# Shaping a minibinder against an archaeal winged helix domain

Target, an ArnR1-like winged helix-turn-helix domain-containing protein from a Candidatus Bathyarchaeota archaeon: MRRSRLEIIRGILETARRGATKTQIVYKSNLNFKLADECLARLLKAGYITVHQGNDGRAQFSTTEKGMSFLIELTRLAKAVDEIMNLEEEDKPVEPVSKLGKSY

Starting minibinder, 76 residues: DEEEEEVLEILLALRRLLRLMPRLLRHLENLFLPSEDGDDGEGDDDIRQIRSIRNTLRSRYRRFLRRYLRRRRRRR

Structure prediction before any mutation:
Amino acid sequence: MRRSRLEIIRGILETARRGATKTQIVYKSNLNFKLADECLARLLKAGYITVHQGNDGRAQFSTTEKGMSFLIELTRLAKAVDEIMNLEEEDKPVEPVSKLGKSY
Amino acid sequence: DEEEEEVLEILLALRRLLRLMPRLLRHLENLFLPSEDGDDGEGDDDIRQIRSIRNTLRSRYRRFLRRYLRRRRRRR
């Protein structure tokens, strides 16, 4: 469950909202360093996070406005899908986004 | 009338979600498809499941839209 790339990306974006080092991202997202490096590189290239050298010399990753918009949209989609699917129909499609919004 | 207003609110919410879906999927595809370092290919599974949700939302949007338009035509 925490192994999906989408869950990993969401966790990184959330952790880096306030600024985070790679080590903090690895710990909070429960990743190995190799996977974390790959995800961070993808997020940097796509413009969802930025990197800045902090006062202690360590890289600080910060979620950009684009990354925040993406995180917020994912969360809203998961909530809206639950509500809309339950309003007038009892179809219960596969809901990976709901799983991701409910990662425990 | 009250049911029409409720259906319209649902349609507007569905339309807003559907307008966001192409942009969201494009971002997901850009993030997950260029590299396949995940052993299980779970990025591909996530994208397929998001597409499935989009298809369900489209189906519900079409269903509500048809009923809404038929009710309006009958009232004219």

The binder has two helices joined by a loop. Helix 1 runs from target L87 and I84, past L77 and F70, to Y48 and R42, while helix 2 meets target L6, V81 and M85.

All structures and binding outcomes here are computed estimates, and none has been measured. Each variant is built on the running best, compared with it, and carried forward only if predicted to be better. Replacements are always in the binder.

## The two helices and their connecting loop

Does L31I with S35P improve binding, or is it a liability?

Prediction: Neither; it's about neutral. Like the leucine, binder I31 rests against target R42, L43, Y48 and F70 and makes a backbone hydrogen bond to R42, so this pocket seems to accept either shape. In the binder's loop, P35 gives up only a faint touch on target R5 and R42.

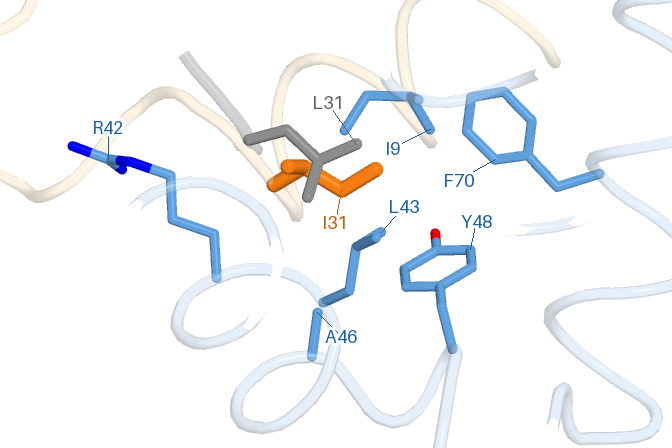
L31I beside target I9, R42, L43, A46, Y48 and F70, with the old side chain gray, the new one orange and target residues blue. Throughout, dashed lines are the polar contacts of just the one model drawn; the text counts only contacts that most of the models share.

Does the binder bind the target better with I53Y and R63K?

Prediction: No, about the same. Binder I53 sits against target V81, which the tyrosine only grazes, and position 63 has no lasting contact either way. The pose shifts, and helix 1 gains contacts at target E83, I84 and L87 while losing others at F70, L74 and L77, perhaps an even trade.

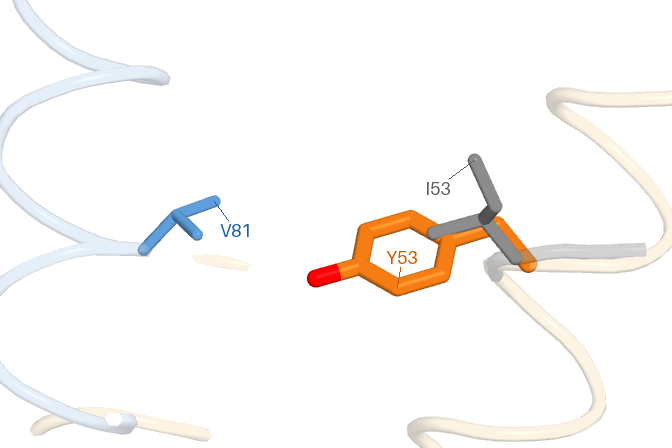
I53Y near target V81, with the old binder overlaid on the new pose.

Would E6L and E36D make the binder better?

Prediction: Probably, yes, and this becomes the running best. Binder E6 has no regular partner, whereas the leucine lies against target L87, E90 and D91, plausibly extending the interface while removing a negative charge from an acidic neighborhood. Binder D36 just brushes target K45. The pose shifts, bringing binder A13 onto target I84 and binder R16 into a salt bridge with target E83. The previous variant gains those too, so they are unlikely to be the whole explanation.

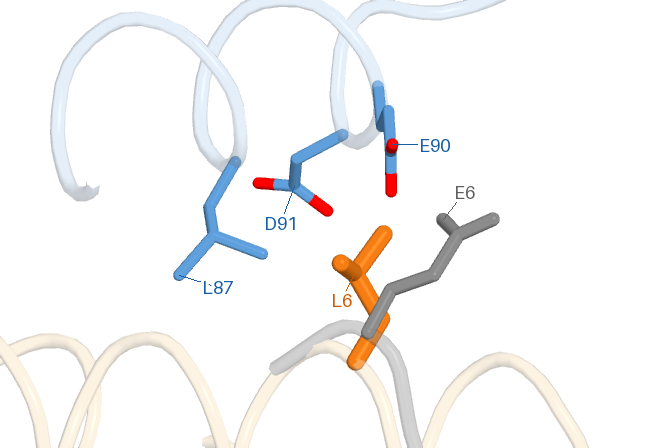
E6L beside target L87, E90 and D91, with the old binder overlaid on the new pose.

## Around target R5 and I84

If the binder carried E42Q and D46R, would its binding get stronger?

Prediction: No, it would weaken sharply. Binder E42 and D46 both form salt bridges with target R5. Neutralizing one and reversing the other probably turns attraction into repulsion, and the variant has no reliable modelled position on the target.

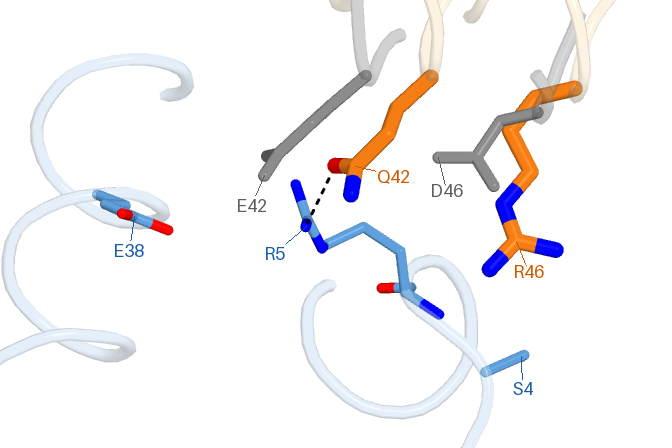
E42Q and D46R with target S4, R5 and E38.

Does A13D with F32H improve binding, or is it a liability?

Prediction: It's a severe liability. Binder A13 nestles against target E83 and I84, and binder F32 against target R5, I9 and R42. Aspartate would put like charges together at E83, and histidine offers a smaller, more polar ring. No dependable complex emerges, so either could be responsible.

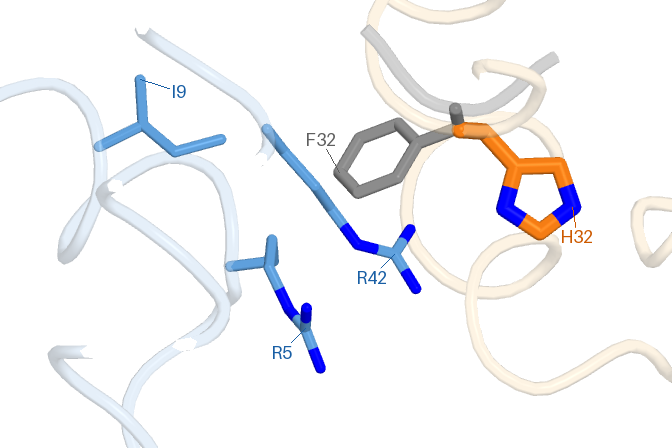
F32H with target R5, I9 and R42.

Does the binder bind better with A13L and R60M?

Prediction: No, worse. Leucine may be too bulky for the spot binder A13 fills beside target I84, and methionine cannot keep binder R60's salt bridge with target E88. How this variant docks is uncertain.

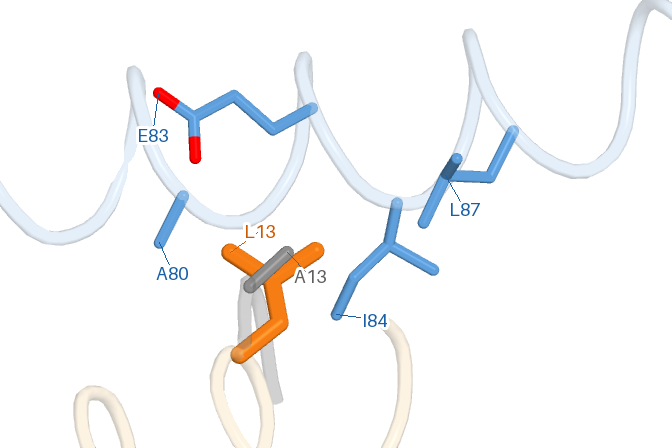
A13L with target A80, E83, I84 and L87.

## The Y48 pocket, the L87 patch and target L6

Would L31N and I50Y make the binder better?

Prediction: Probably not; it looks far worse. Binder L31 sits among target I9, R42, L43 and Y48, where asparagine would likely bury a polar amide among mostly nonpolar surfaces. Tyrosine might also crowd target L6, which binder I50 touches. The placement is too doubtful to read new contacts from.

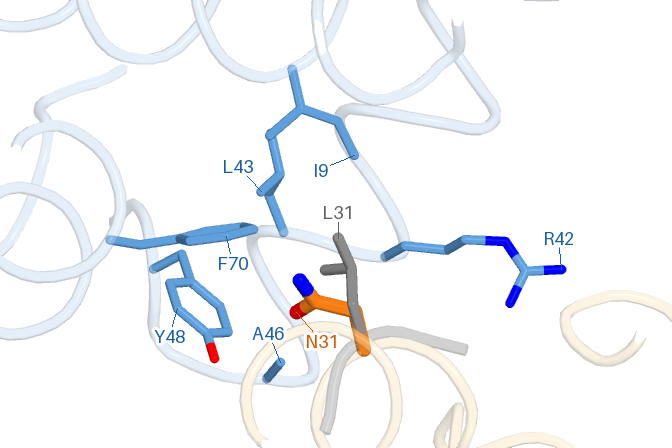
L31N with target I9, R42, L43, A46, Y48 and F70, the variant overlaid on the earlier pose.

If the binder carried I10R and S59G, would it hold the target more tightly?

Prediction: No, it would loosen instead. Binder I10 covers target L87 and D91, but the arginine reaches only E90, and binder L6 loses its hold on all of them. Nonpolar packing seems to suit this spot better than an opposite charge. Position 59 stays off the target, though glycine could destabilize helix 2.

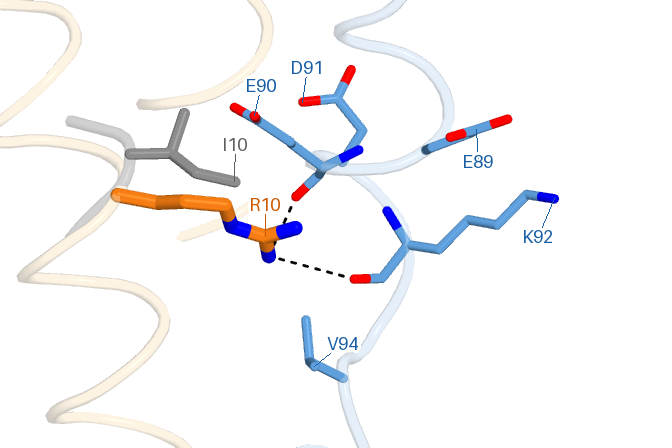
I10R with target E89, E90, D91, K92 and V94, the old binder overlaid on the new pose.

Does L28Y with D46A improve binding, or is it a liability?

Prediction: It's a liability. Binder Y28 keeps the leucine's contact with target L6 and adds a hydrogen bond to its backbone. Binder A46 still touches target R5 but cannot form a salt bridge, a loss that may outweigh the new bond.

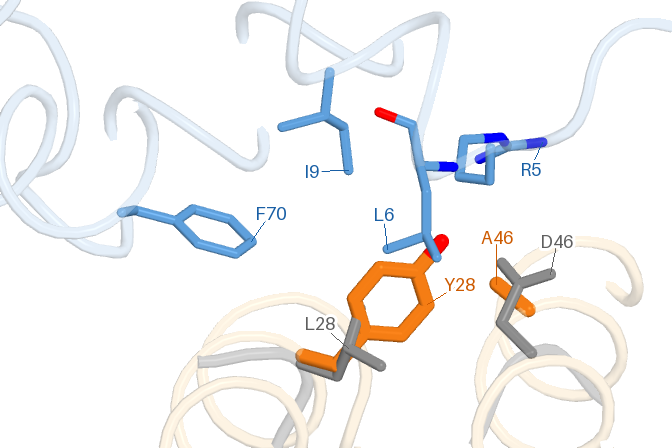
L28Y and D46A with target R5, L6, I9 and F70.

Does the binder bind better with A13E and H27I?

Prediction: No, much worse. Binder H27 hydrogen-bonds to target Y48 and leans on Y48 and F70; isoleucine has neither the ring nor the polar atoms. Glutamate at binder position 13 would add bulk and a like charge beside target E83. The modelling settles on no convincing arrangement.

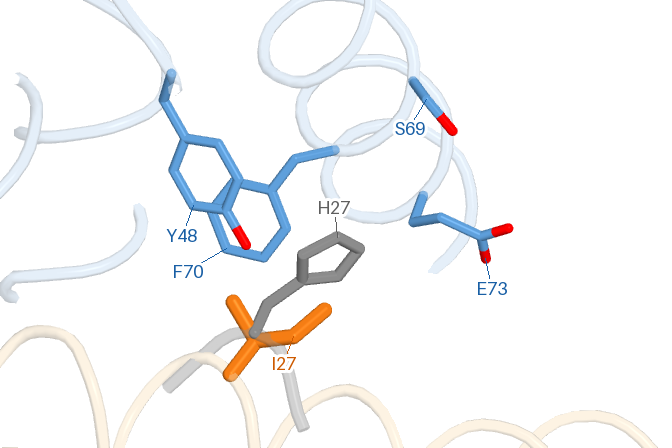
H27I with target Y48, S69, F70 and E73.

## The leucines and charges of helix 1

Would E9R and L31I make the binder better?

Prediction: Probably, yes, and both enter the running best. Binder R9 touches target L87 as the glutamate does, but its charge should better suit this acidic stretch. Binder I31 keeps the leucine's contacts and recovers target F70 and the backbone hydrogen bond to target R42. Binder H27 and N30 gain hydrogen bonds to target E73 and Y48, respectively. The earlier neutral result with L31I hints that E9R matters, but the partner replacement and pose differ, so the credit stays open.

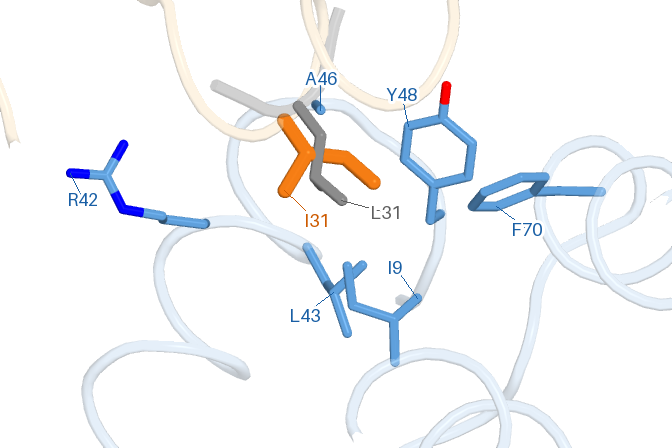
L31I with target I9, R42, L43, A46, Y48 and F70.

If the binder carried L14V and R16K, would its binding get stronger?

Prediction: No, it would weaken greatly. Binder V14 still meets target I84, and binder K16 keeps the salt bridge with target E83. Binder I10 slips off target D91 and binder I31 loses its backbone hydrogen bond, but the contacts hardly explain so large a drop. Valine's shorter reach and poorer fit in helices may contribute.

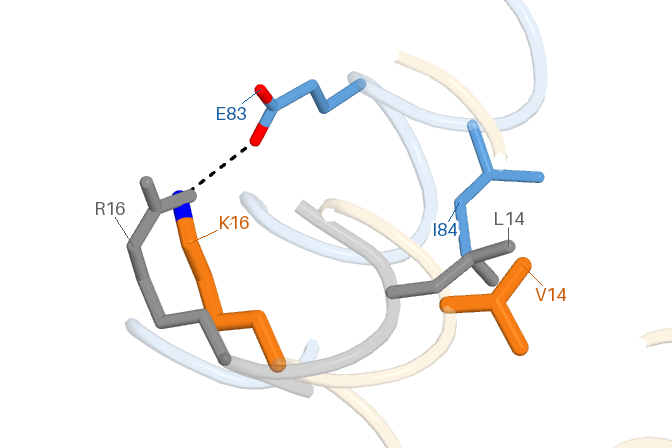
L14V and R16K with target E83 and I84.

Does L20Q with P34Q improve binding, or is it a liability?

Prediction: It's a liability. Binder L20 lies across target R76 and L77. Glutamine keeps R76 but trades nonpolar contact with L77 for a hydrogen bond to its backbone, apparently a poor exchange. Binder position 34 is marginal to the interface either way, though losing proline may loosen the loop.

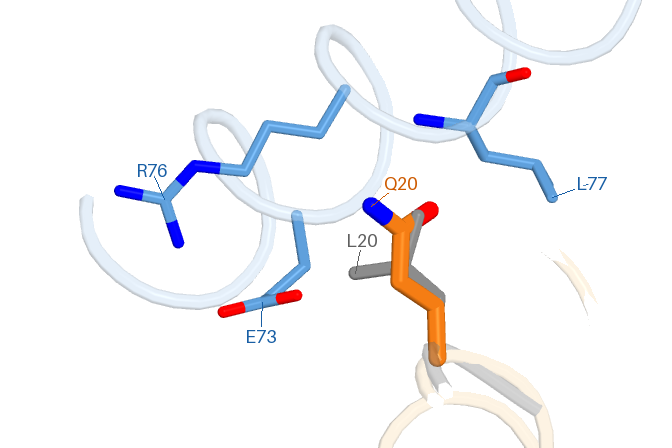
L20Q with target E73, R76 and L77.

Does the binder bind better with L17Y and I31D?

Prediction: No, far worse. Binder L17 fits among target L77, A80, V81 and I84, where tyrosine may lack room. Binder D31 would bury a charge in the pocket by target L43 and Y48. As with asparagine there, no trustworthy docking results.

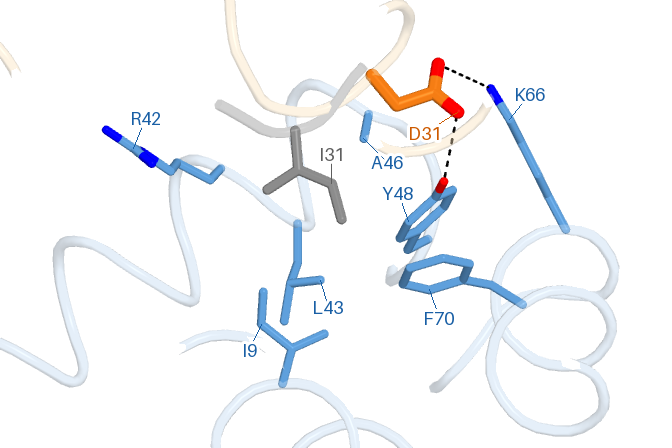
I31D with target I9, R42, L43, A46, Y48, K66 and F70.

## Near the target's N-terminus and along its last helix

Would R9V and D46E make the binder better?

Prediction: Probably not; it looks worse. Binder E46 stays against target R5 and adds hydrogen bonds to the backbone of target R5 and L6. Binder V9 still touches target L87, but binder L6, A13 and L20 each lose a contact. Removing a positive charge near the target's acidic residues may cost more than the new bonds return.

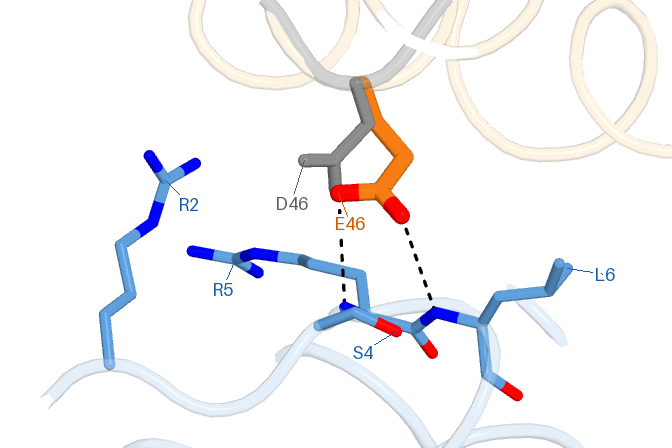
D46E with target R2, S4, R5 and L6.

If the binder carried A13P and L28I, would its binding get stronger?

Prediction: No, it would be much weaker. Binder I28 settles against target L6 and F70, where the leucine only skims L6. But binder P13 loses target E83 and I84, the pose shifts, and binder L6 leaves target L87, E90 and D91. Proline, which lacks a backbone NH, probably distorts helix 1.

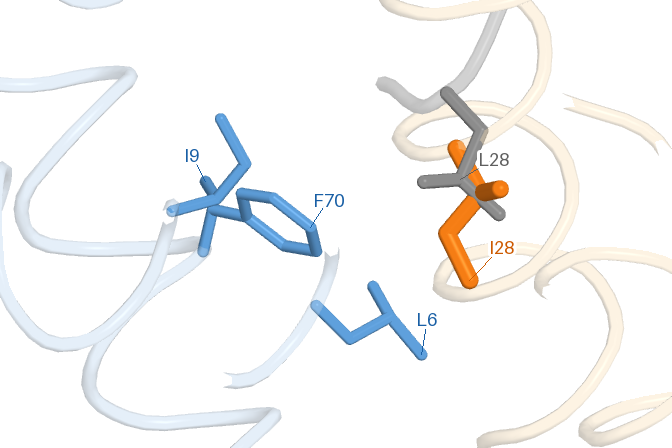
L28I with target L6, I9 and F70.

Does L14Y with D46Q improve binding, or is it a liability?

Prediction: It improves binding, and both are kept. Binder Y14 preserves the contact with target I84 and adds a hydrogen bond to target E88, which binder F64 now touches too. Binder Q46 exchanges the aspartate's contact with target R5 for hydrogen bonds to target S4 and the backbone of R5 and L6. The E46 variant makes similar backbone bonds yet fares worse, so those bonds alone do not guarantee a gain.

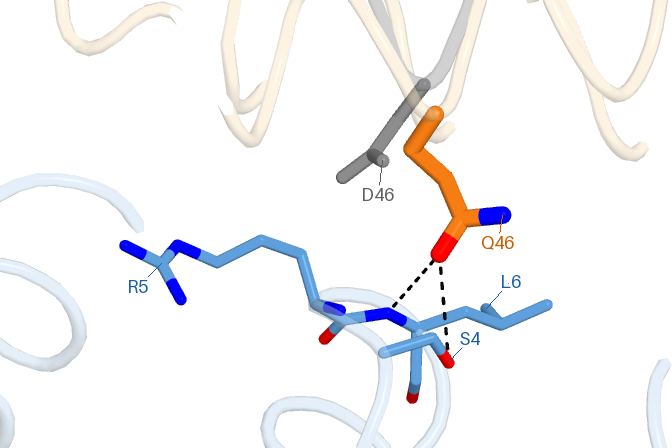
D46Q with target S4, R5 and L6.

## The whole interface

The overall best carries E6L, E9R, L14Y, L31I, E36D and D46Q. It is predicted to bind far better than the start, with a confidently modelled interface.

Final design: DEEEELVLRILLAYRRLLRLMPRLLRHLENIFLPSDDGDDGEGDDQIRQIRSIRNTLRSRYRRFLRRYLRRRRRRR

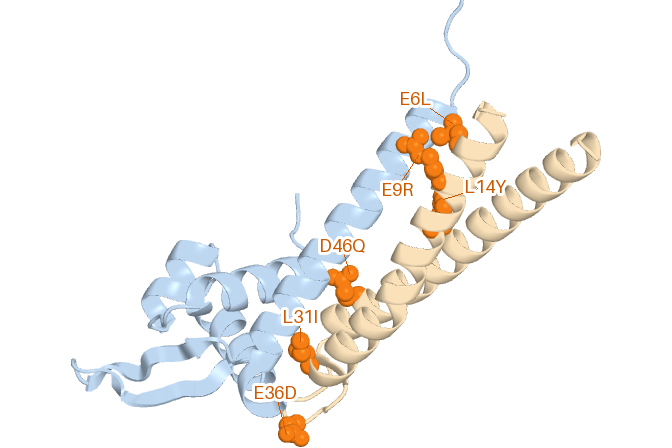
The final complex, with the target pale blue, the binder pale orange and side chains that differ from the start as orange spheres.

What does this target want from a binder? Replacements come in pairs, so each preference is an inference.

The predictions favor a long, largely nonpolar helical face. Binder L6 and I10 cover the patch around target L87, E90 and D91; a small A13 sits beside target I84; and L17, L20 and L24 surround target L77. Farther along, binder position 31 suits leucine or isoleucine in the pocket by target L43 and Y48, with aromatic F32 next to target I9.

Around that face, they favor matched polar groups: binder R9 and R16 near the acidic last helix, Y14 reaching target E88, H27 bonding to target Y48 and E73, and Q46 bonding to the backbone of target R5 and L6. Acidic binder D36 and D40 pair with target K45 and R5.

They argue against bulk, acid or proline at binder position 13, polar or charged side chains at 10, 20 and 31, shrinking 14 or enlarging 17, and a positive charge facing target R5.